# Tuning a nanobody against a DUF2796 domain-containing protein

The target is a DUF2796 domain-containing protein from Alphaproteobacteria.

Target sequence: MIAIFVSAASLLASAQGHAHVHGHAELALALDAQGGLYVEFATPMDNVYGFEREPRTDAERAHVDQVNATLTDASAWLDLGRAECTFEPGEIETESDHGHGNLRVTLTASCEDADRMNVNLENLFTHFAGLEEVDLVVLSPTQQQGFELSPSSPSVRIGR

Starting nanobody, numbered sequentially rather than by an antibody scheme: QVQLVESGGGLVQAGGSLRLSCAASGFTLIVWRMEWYRQAPGKEREGVATIYVTGHGTRYADSVKGRFTISRDNAKNTVYLQMNSLKPEDTAVYYCNVRAYTDGPSFEDYWGQGTQVTVSA

Backbone model:
């Protein structure tokens, strides 16, 4: 495929927050045929920071730093079972507008045995009591699967 | 290459119904999440409804629950918004948003140009 470029419409203002539901977050896992994994976790800031604005005090800044350190370290919250994944450090982007704030974490990994992948978010829910439900989407070369995970049902089998 | 084409907006009386459509076209994308947003004059753009490629995990703003239904035709990469029992406060430009996994290791947002919905007494 030879793509010249996207249209000028891509220069419109950055996206406002999507349907903003406190307690709810999204997790997307995209696997390629070579065991490459791309991860995106998206949530209202309140679910992880406890507020949806810039931090105002040193205590709030330290809290944000601690949350960010947890989220950019996949081993702290994203248990993929026997998939044998090796992660790079994650990256965080935040967007605040008119008292609403969203956070997005991106991670990349290589998985030696993606056929054995399970997803267990127990540690995520333990870290962040504000999270009530995570909408999980798993995208692979052959199929797309969706799940709703919660503190009471924090894990799901993806692979064989 | 990616295009989002919204349709179905218009003028309707309170209590009426409209069905919006958003067709996504293009190559090399896995469209996994589609949403409707709306923006009334002088207001922030707000999320209205969300659907995932799998059909699980539909979400609605509280103001539209029970009146609006989001649905998707996966074969066509098209999302629909059935809007029933319309109220004047539903008057807004309605935007389709898709989130897709691209050839680069990233997820990207794509936005339509919007379709006007006007609900009159």

Every structure and outcome here is a computational prediction, not a laboratory measurement.

## Trial 1: I30V+Y101M

What happens when the binder's CDR1 isoleucine shrinks to valine and a CDR3 tyrosine becomes methionine?

Result: The pair ranks better than the start and becomes the reference, the design that further trials build on. Binder position 30 moves from target Q144 to L139, and position 101 from target A30 to Y38. Valine against leucine is a plausible hydrophobic match, but either substitution could be responsible.

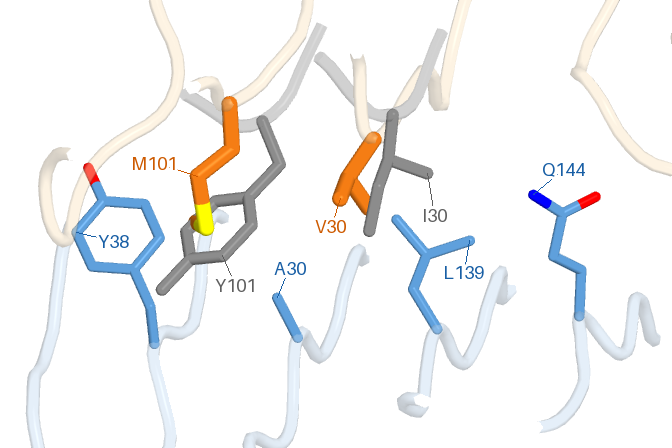
I30V+Y101M beside target A30, Y38, L139 and Q144, with old side chains gray, new ones orange and target residues blue. Each close-up shows one of several predicted models, with close polar atoms joined by dashes; some don't hold up in repeat predictions, and the text doesn't count them.

## Trial 2: Y52R

Can arginine stand in for this CDR2 tyrosine?

Result: The variant scores far below the reference. Binder Y52 hydrogen-bonds to target E26 and rests against D135 and V137; with arginine, no reliable binding arrangement emerges. Despite the acidic neighbors, positive charge apparently cannot replace the ring and its hydroxyl.

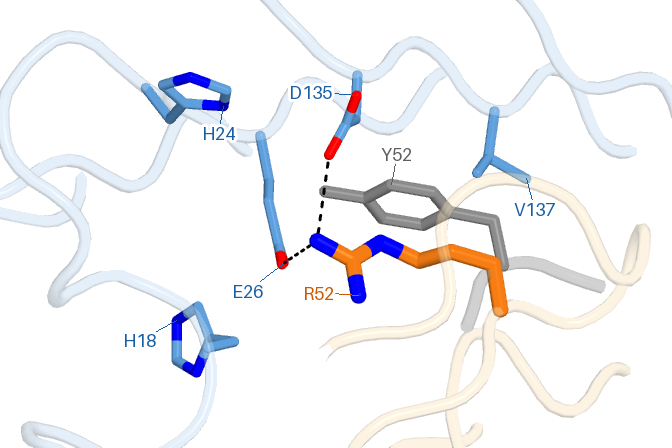
Y52R with target H18, H24, E26, D135 and V137.

## Trial 3: P105M+F107H

How does CDR3 respond to methionine for proline and histidine for phenylalanine?

Result: This pair is predicted to be strongly deleterious, and its placement on the target is uncertain. In the reference, binder P105 only grazes target Y38, whereas F107 nestles among target A28, A30, Y38, E40 and L139. A polar histidine may suit that largely hydrophobic patch poorly, though losing proline could also loosen the loop.

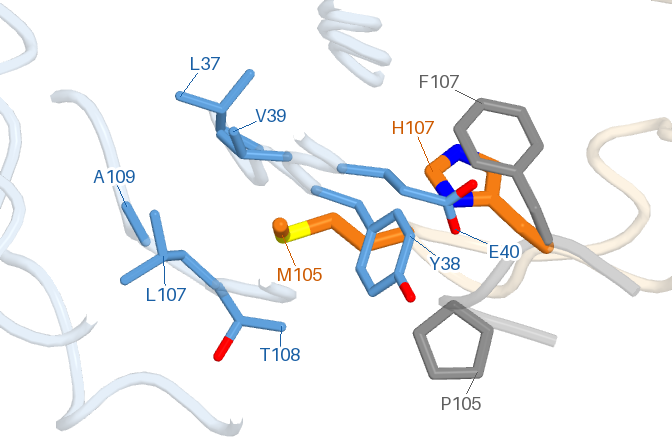
P105M+F107H overlaid on the reference pose, near target residues including Y38, E40 and T108.

## Trial 4: V31A+F107Y

What if a CDR1 valine is trimmed while the CDR3 phenylalanine gains a hydroxyl?

Result: The design ranks far worse, with no dependable pose. Binder V31 only brushes target L139 and Q144, so suspicion falls on position 107, where a hydroxyl might be costly to bury. The two effects are not separated.

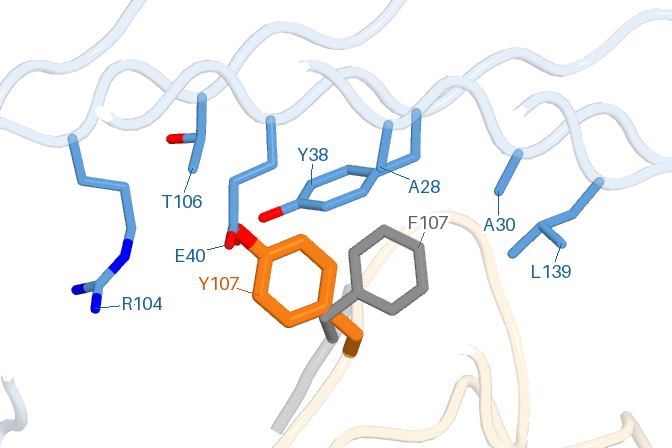
F107Y overlaid on the reference pose, among target residues including A28, A30, Y38, E40 and L139.

## Trial 5: E46R+S106P

What follows from reversing a framework charge and putting another proline in CDR3?

Result: The pair scores above the reference and is carried forward. Binder position 46 has no lasting target contact before or after, and P106 lies against target Y38 as serine did. Binder P105 now also meets Y38 while M101 eases away, and binder H56 gains a hydrogen bond to target D135. Consecutive prolines may stiffen the loop in a useful shape, although E46R could contribute too.

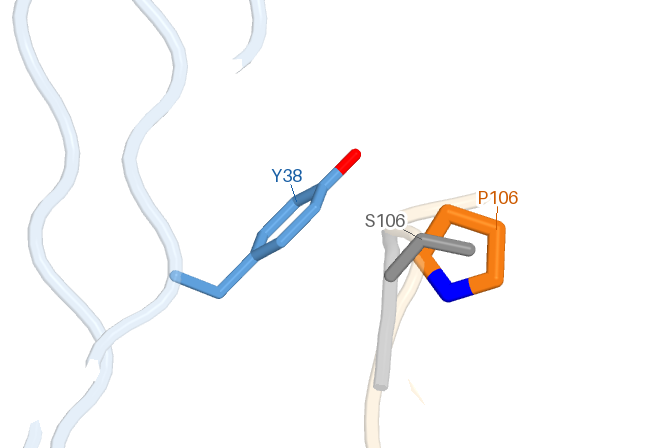
S106P beside target Y38.

## Trial 6: L29R

Does it matter if a CDR1 leucine becomes arginine?

Result: The substitution ranks worse. Neither side chain consistently reaches the target. Elsewhere, binder W32 and M101 gain contact with target E40 and Y38, respectively, while binder E44 loses its packing against target H98. These indirect shifts offer no clear explanation.

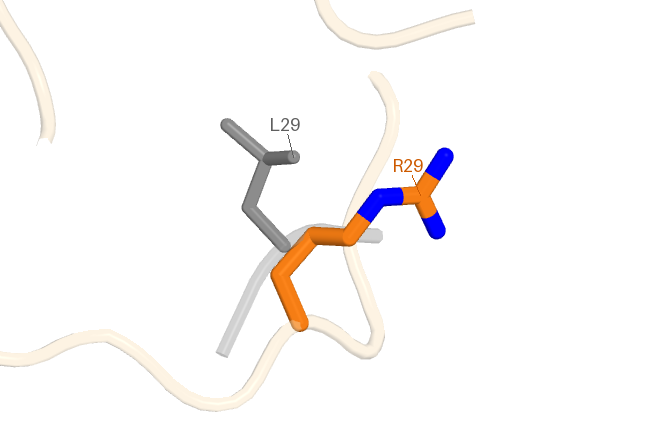
L29R, with no target residue close enough to draw.

## Trial 7: R99K+M101Q

How do lysine for arginine and glutamine for methionine fare in CDR3?

Result: Together they score far below the reference, and the binder cannot be placed reliably. Binder R99 forms a salt bridge with target E40, while M101 lightly touches target A30 and Y38. Lysine keeps the charge but may lack the necessary reach or geometry; glutamine may also be too polar for its surroundings.

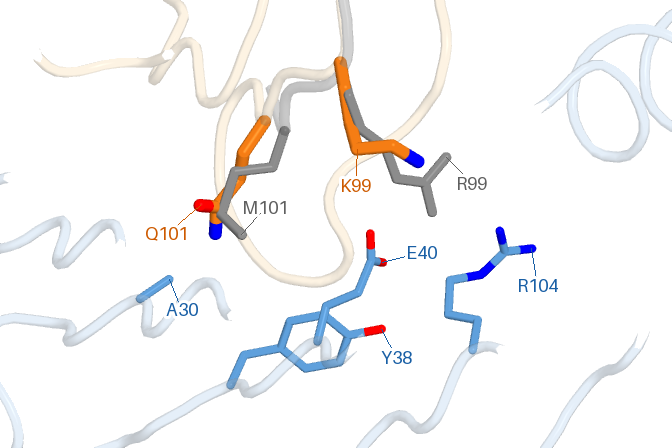
R99K+M101Q overlaid on the reference pose, with target A30, Y38, E40 and R104.

## Trial 8: A100S+D109S

What comes of placing serines at these CDR3 positions?

Result: The predicted effect is strongly deleterious, leaving the pose unresolved. In the reference, binder A100 has no persistent target contact and D109 merely skims target A13. Such contacts do not explain the loss, which might instead reflect a change in loop shape.

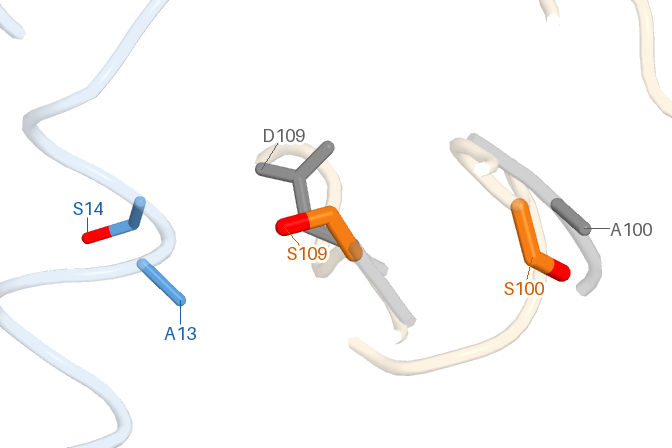
A100S+D109S overlaid on the reference pose, near target A13 and S14.

## Trial 9: V31M

What does a longer, more flexible side chain do at this CDR1 position?

Result: Methionine is predicted to be beneficial and joins the reference. Valine grazes target L139 and Q144, and methionine only Q144. Binder F107 gains packing against target A30, while binder H56 loses its hydrogen bond to target D135. The benefit may come from a subtle resettling of the interface, since M31 itself makes so little contact.

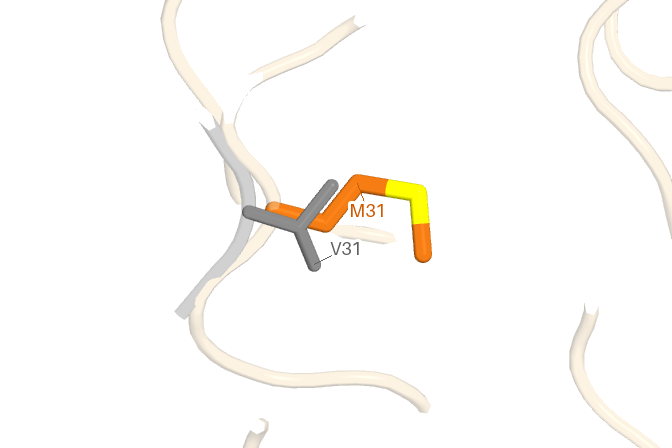
V31M, with no target residue close enough to draw.

## Trial 10: Y52F+F107Y

What if the CDR2 ring loses a hydroxyl and the CDR3 ring gains one?

Result: The variant ranks far worse and adopts a different pose. Binder position 52 leaves target E26, D135 and V137 for E40 and R104, while Y107 lies against target Y38 and T108. Phenylalanine cannot hydrogen-bond to target E26, which may matter, but F107Y also appears in the large loss of trial 4.

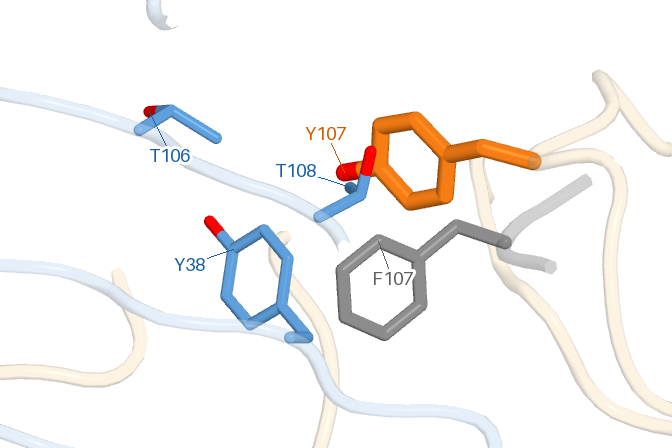
F107Y with target Y38, T106 and T108, the old binder overlaid on the new pose.

## Trial 11: Y52S+P106I

How does the binder take to serine in CDR2 and isoleucine in CDR3?

Result: It scores far below the reference, with no trustworthy pose. Serine retains a hydroxyl but is probably too short to reach target E26 or cover V137 as tyrosine does. Isoleucine, meanwhile, removes proline's backbone constraint beside target Y38. Either could hurt.

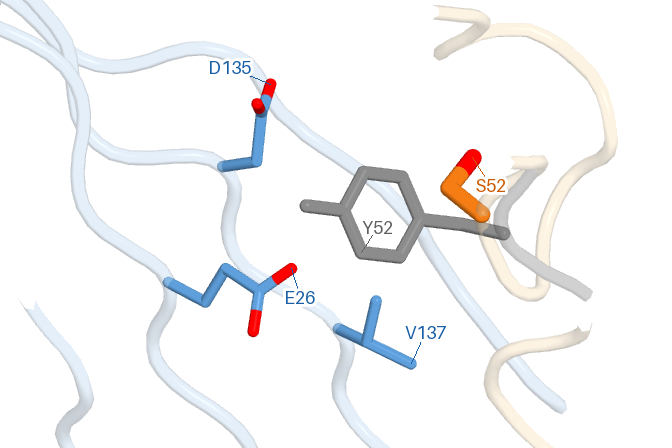
Y52S overlaid on the reference pose, with target E26, D135 and V137.

## Trial 12: P105V+F107E

What do valine and a negatively charged glutamate do in CDR3?

Result: They are predicted to be strongly deleterious, and the binder docks differently. Its position 105 loses target Y38, while E107 leaves the phenylalanine's patch and just brushes target T108. A carboxylate is probably ill suited to a nonpolar surface beside target E40, though P105V may share the blame.

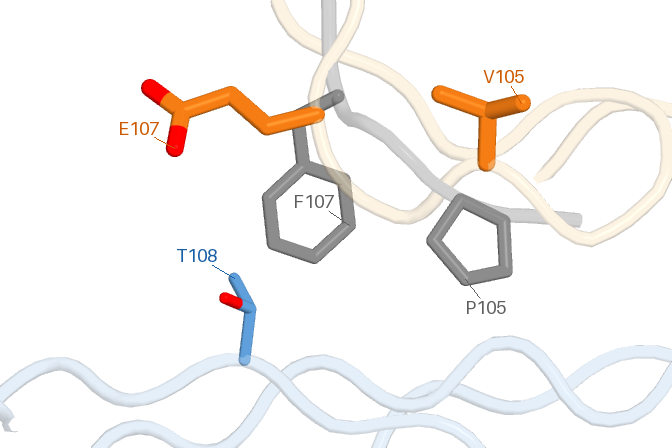
P105V+F107E with target T108, the old binder overlaid on the new pose.

## Trial 13: G47R+P106S

What happens when a framework glycine becomes arginine and CDR3 position 106 returns to serine?

Result: The combination ranks far worse and yields no well-defined complex. Binder G47 lightly touches target G17, so arginine might crowd that spot. Serine may relax the loop at target Y38, but earlier designs dock with S106, which casts more suspicion on G47R.

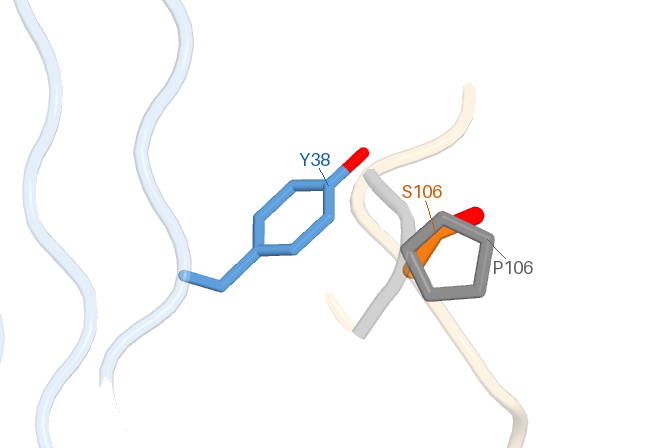
P106S overlaid on the reference pose, beside target Y38.

## Trial 14: T50S+T54I

Can two CDR2 threonines give way to serine and isoleucine?

Result: This design scores far below the reference. Binder S50 makes a faint new contact with target H18, and position 54 trades target G146 for V137 while keeping Q144 and Q145. Binder V30 and R59 gain contacts, but R33 loses its hydrogen bond to target H18, and binder V53 and H56 come away from target Q144 and G146. The bulkier isoleucine may disturb CDR2's fit, though its effect is not isolated.

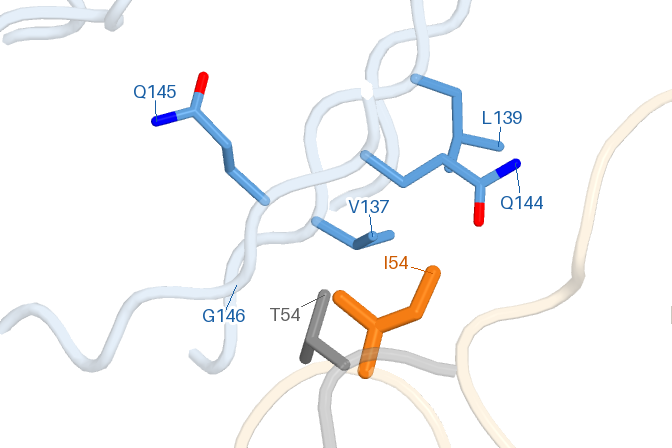
T54I with target V137, L139, Q144, Q145 and G146.

## Trial 15: L29R

How does this CDR1 arginine fare now that the reference carries M31?

Result: It is again predicted to be deleterious. Position 29 still has no stable target contact, and binder M101 again gains packing against target Y38. The contacts leave the loss unexplained; leucine may help support CDR1 internally.

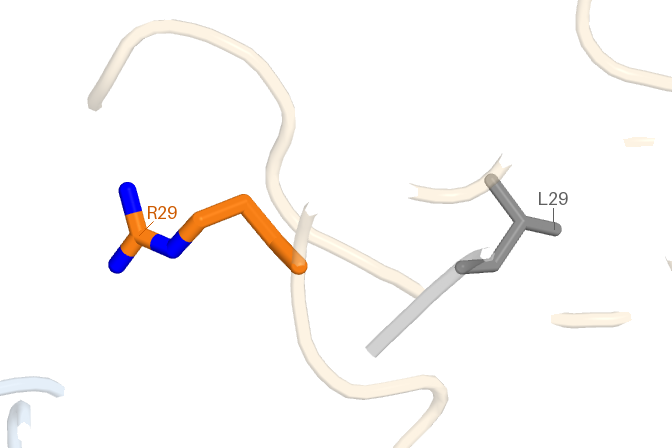
L29R, with the old binder overlaid on the new pose and no target residue close enough to draw.

## Trial 16: V53L+F107L

Can leucine serve in place of both a CDR2 valine and the CDR3 phenylalanine?

Result: The pair ranks far worse, and the pose shifts. Binder L53 keeps target Q144 and adds V137, which binder Y52 loses. Binder L107 retains only target Y38, and new contacts from binder V30, R46 and R59 apparently do not compensate. Both crowding in CDR2 and loss of the broad CDR3 ring are plausible causes.

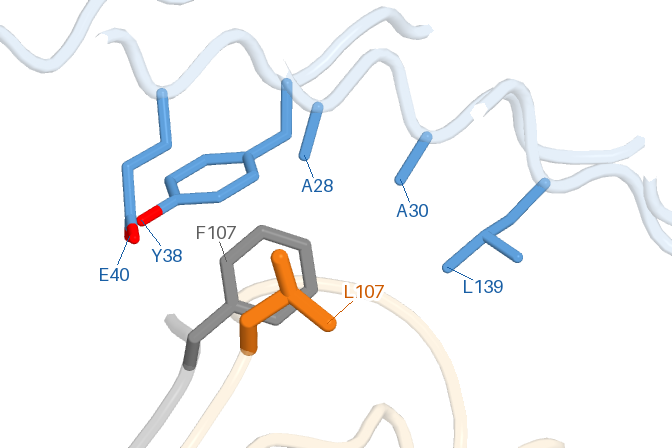
F107L with target A28, A30, Y38, E40 and L139.

## The final design: I30V+V31M+E46R+Y101M+S106P

The best design is the reference established in trial 9. It ranks far better than the start, and its interface is predicted with confidence.

Final sequence: QVQLVESGGGLVQAGGSLRLSCAASGFTLVMWRMEWYRQAPGKERRGVATIYVTGHGTRYADSVKGRFTISRDNAKNTVYLQMNSLKPEDTAVYYCNVRAMTDGPPFEDYWGQGTQVTVSA

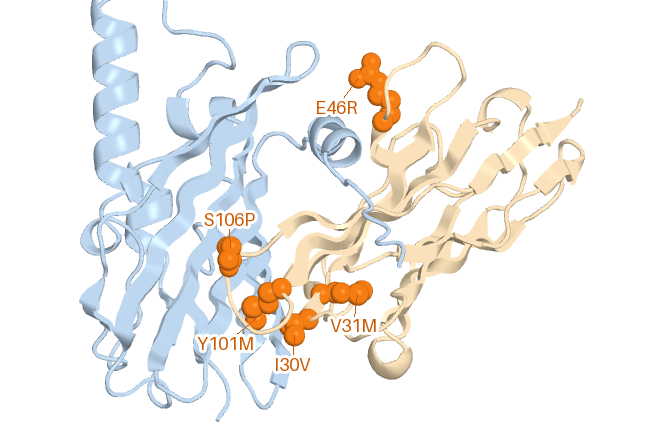
The whole final complex, with the target pale blue, the binder pale orange and side chains that differ from the start as orange spheres.

## What this target wants from a binder

The predictions favor two aromatic anchors: binder Y52, hydrogen-bonded to target E26 and lying against V137, and binder F107, covering target A28, A30, Y38, E40 and L139. Every variant replacing either ranks far worse, although F107 is never changed alone. Binder W32, never varied, adds further aromatic packing.

Around them, binder R33, R59 and R99 form salt bridges with target E26, D135 and E40, respectively, while binder R33, E35 and Y37 hydrogen-bond to target H18. Of these, only R99 is tested, and only in a pair. The favored design also has prolines at binder positions 105 and 106 against target Y38, compact V53 and T54 beside target Q144, and methionine at binder position 31, the only gain traced to a single substitution.

The predictions argue against arginine at binder positions 29 and 52 and, less directly, against polar or smaller side chains at 107, lysine at 99, and added bulk at 47, 53 or 54.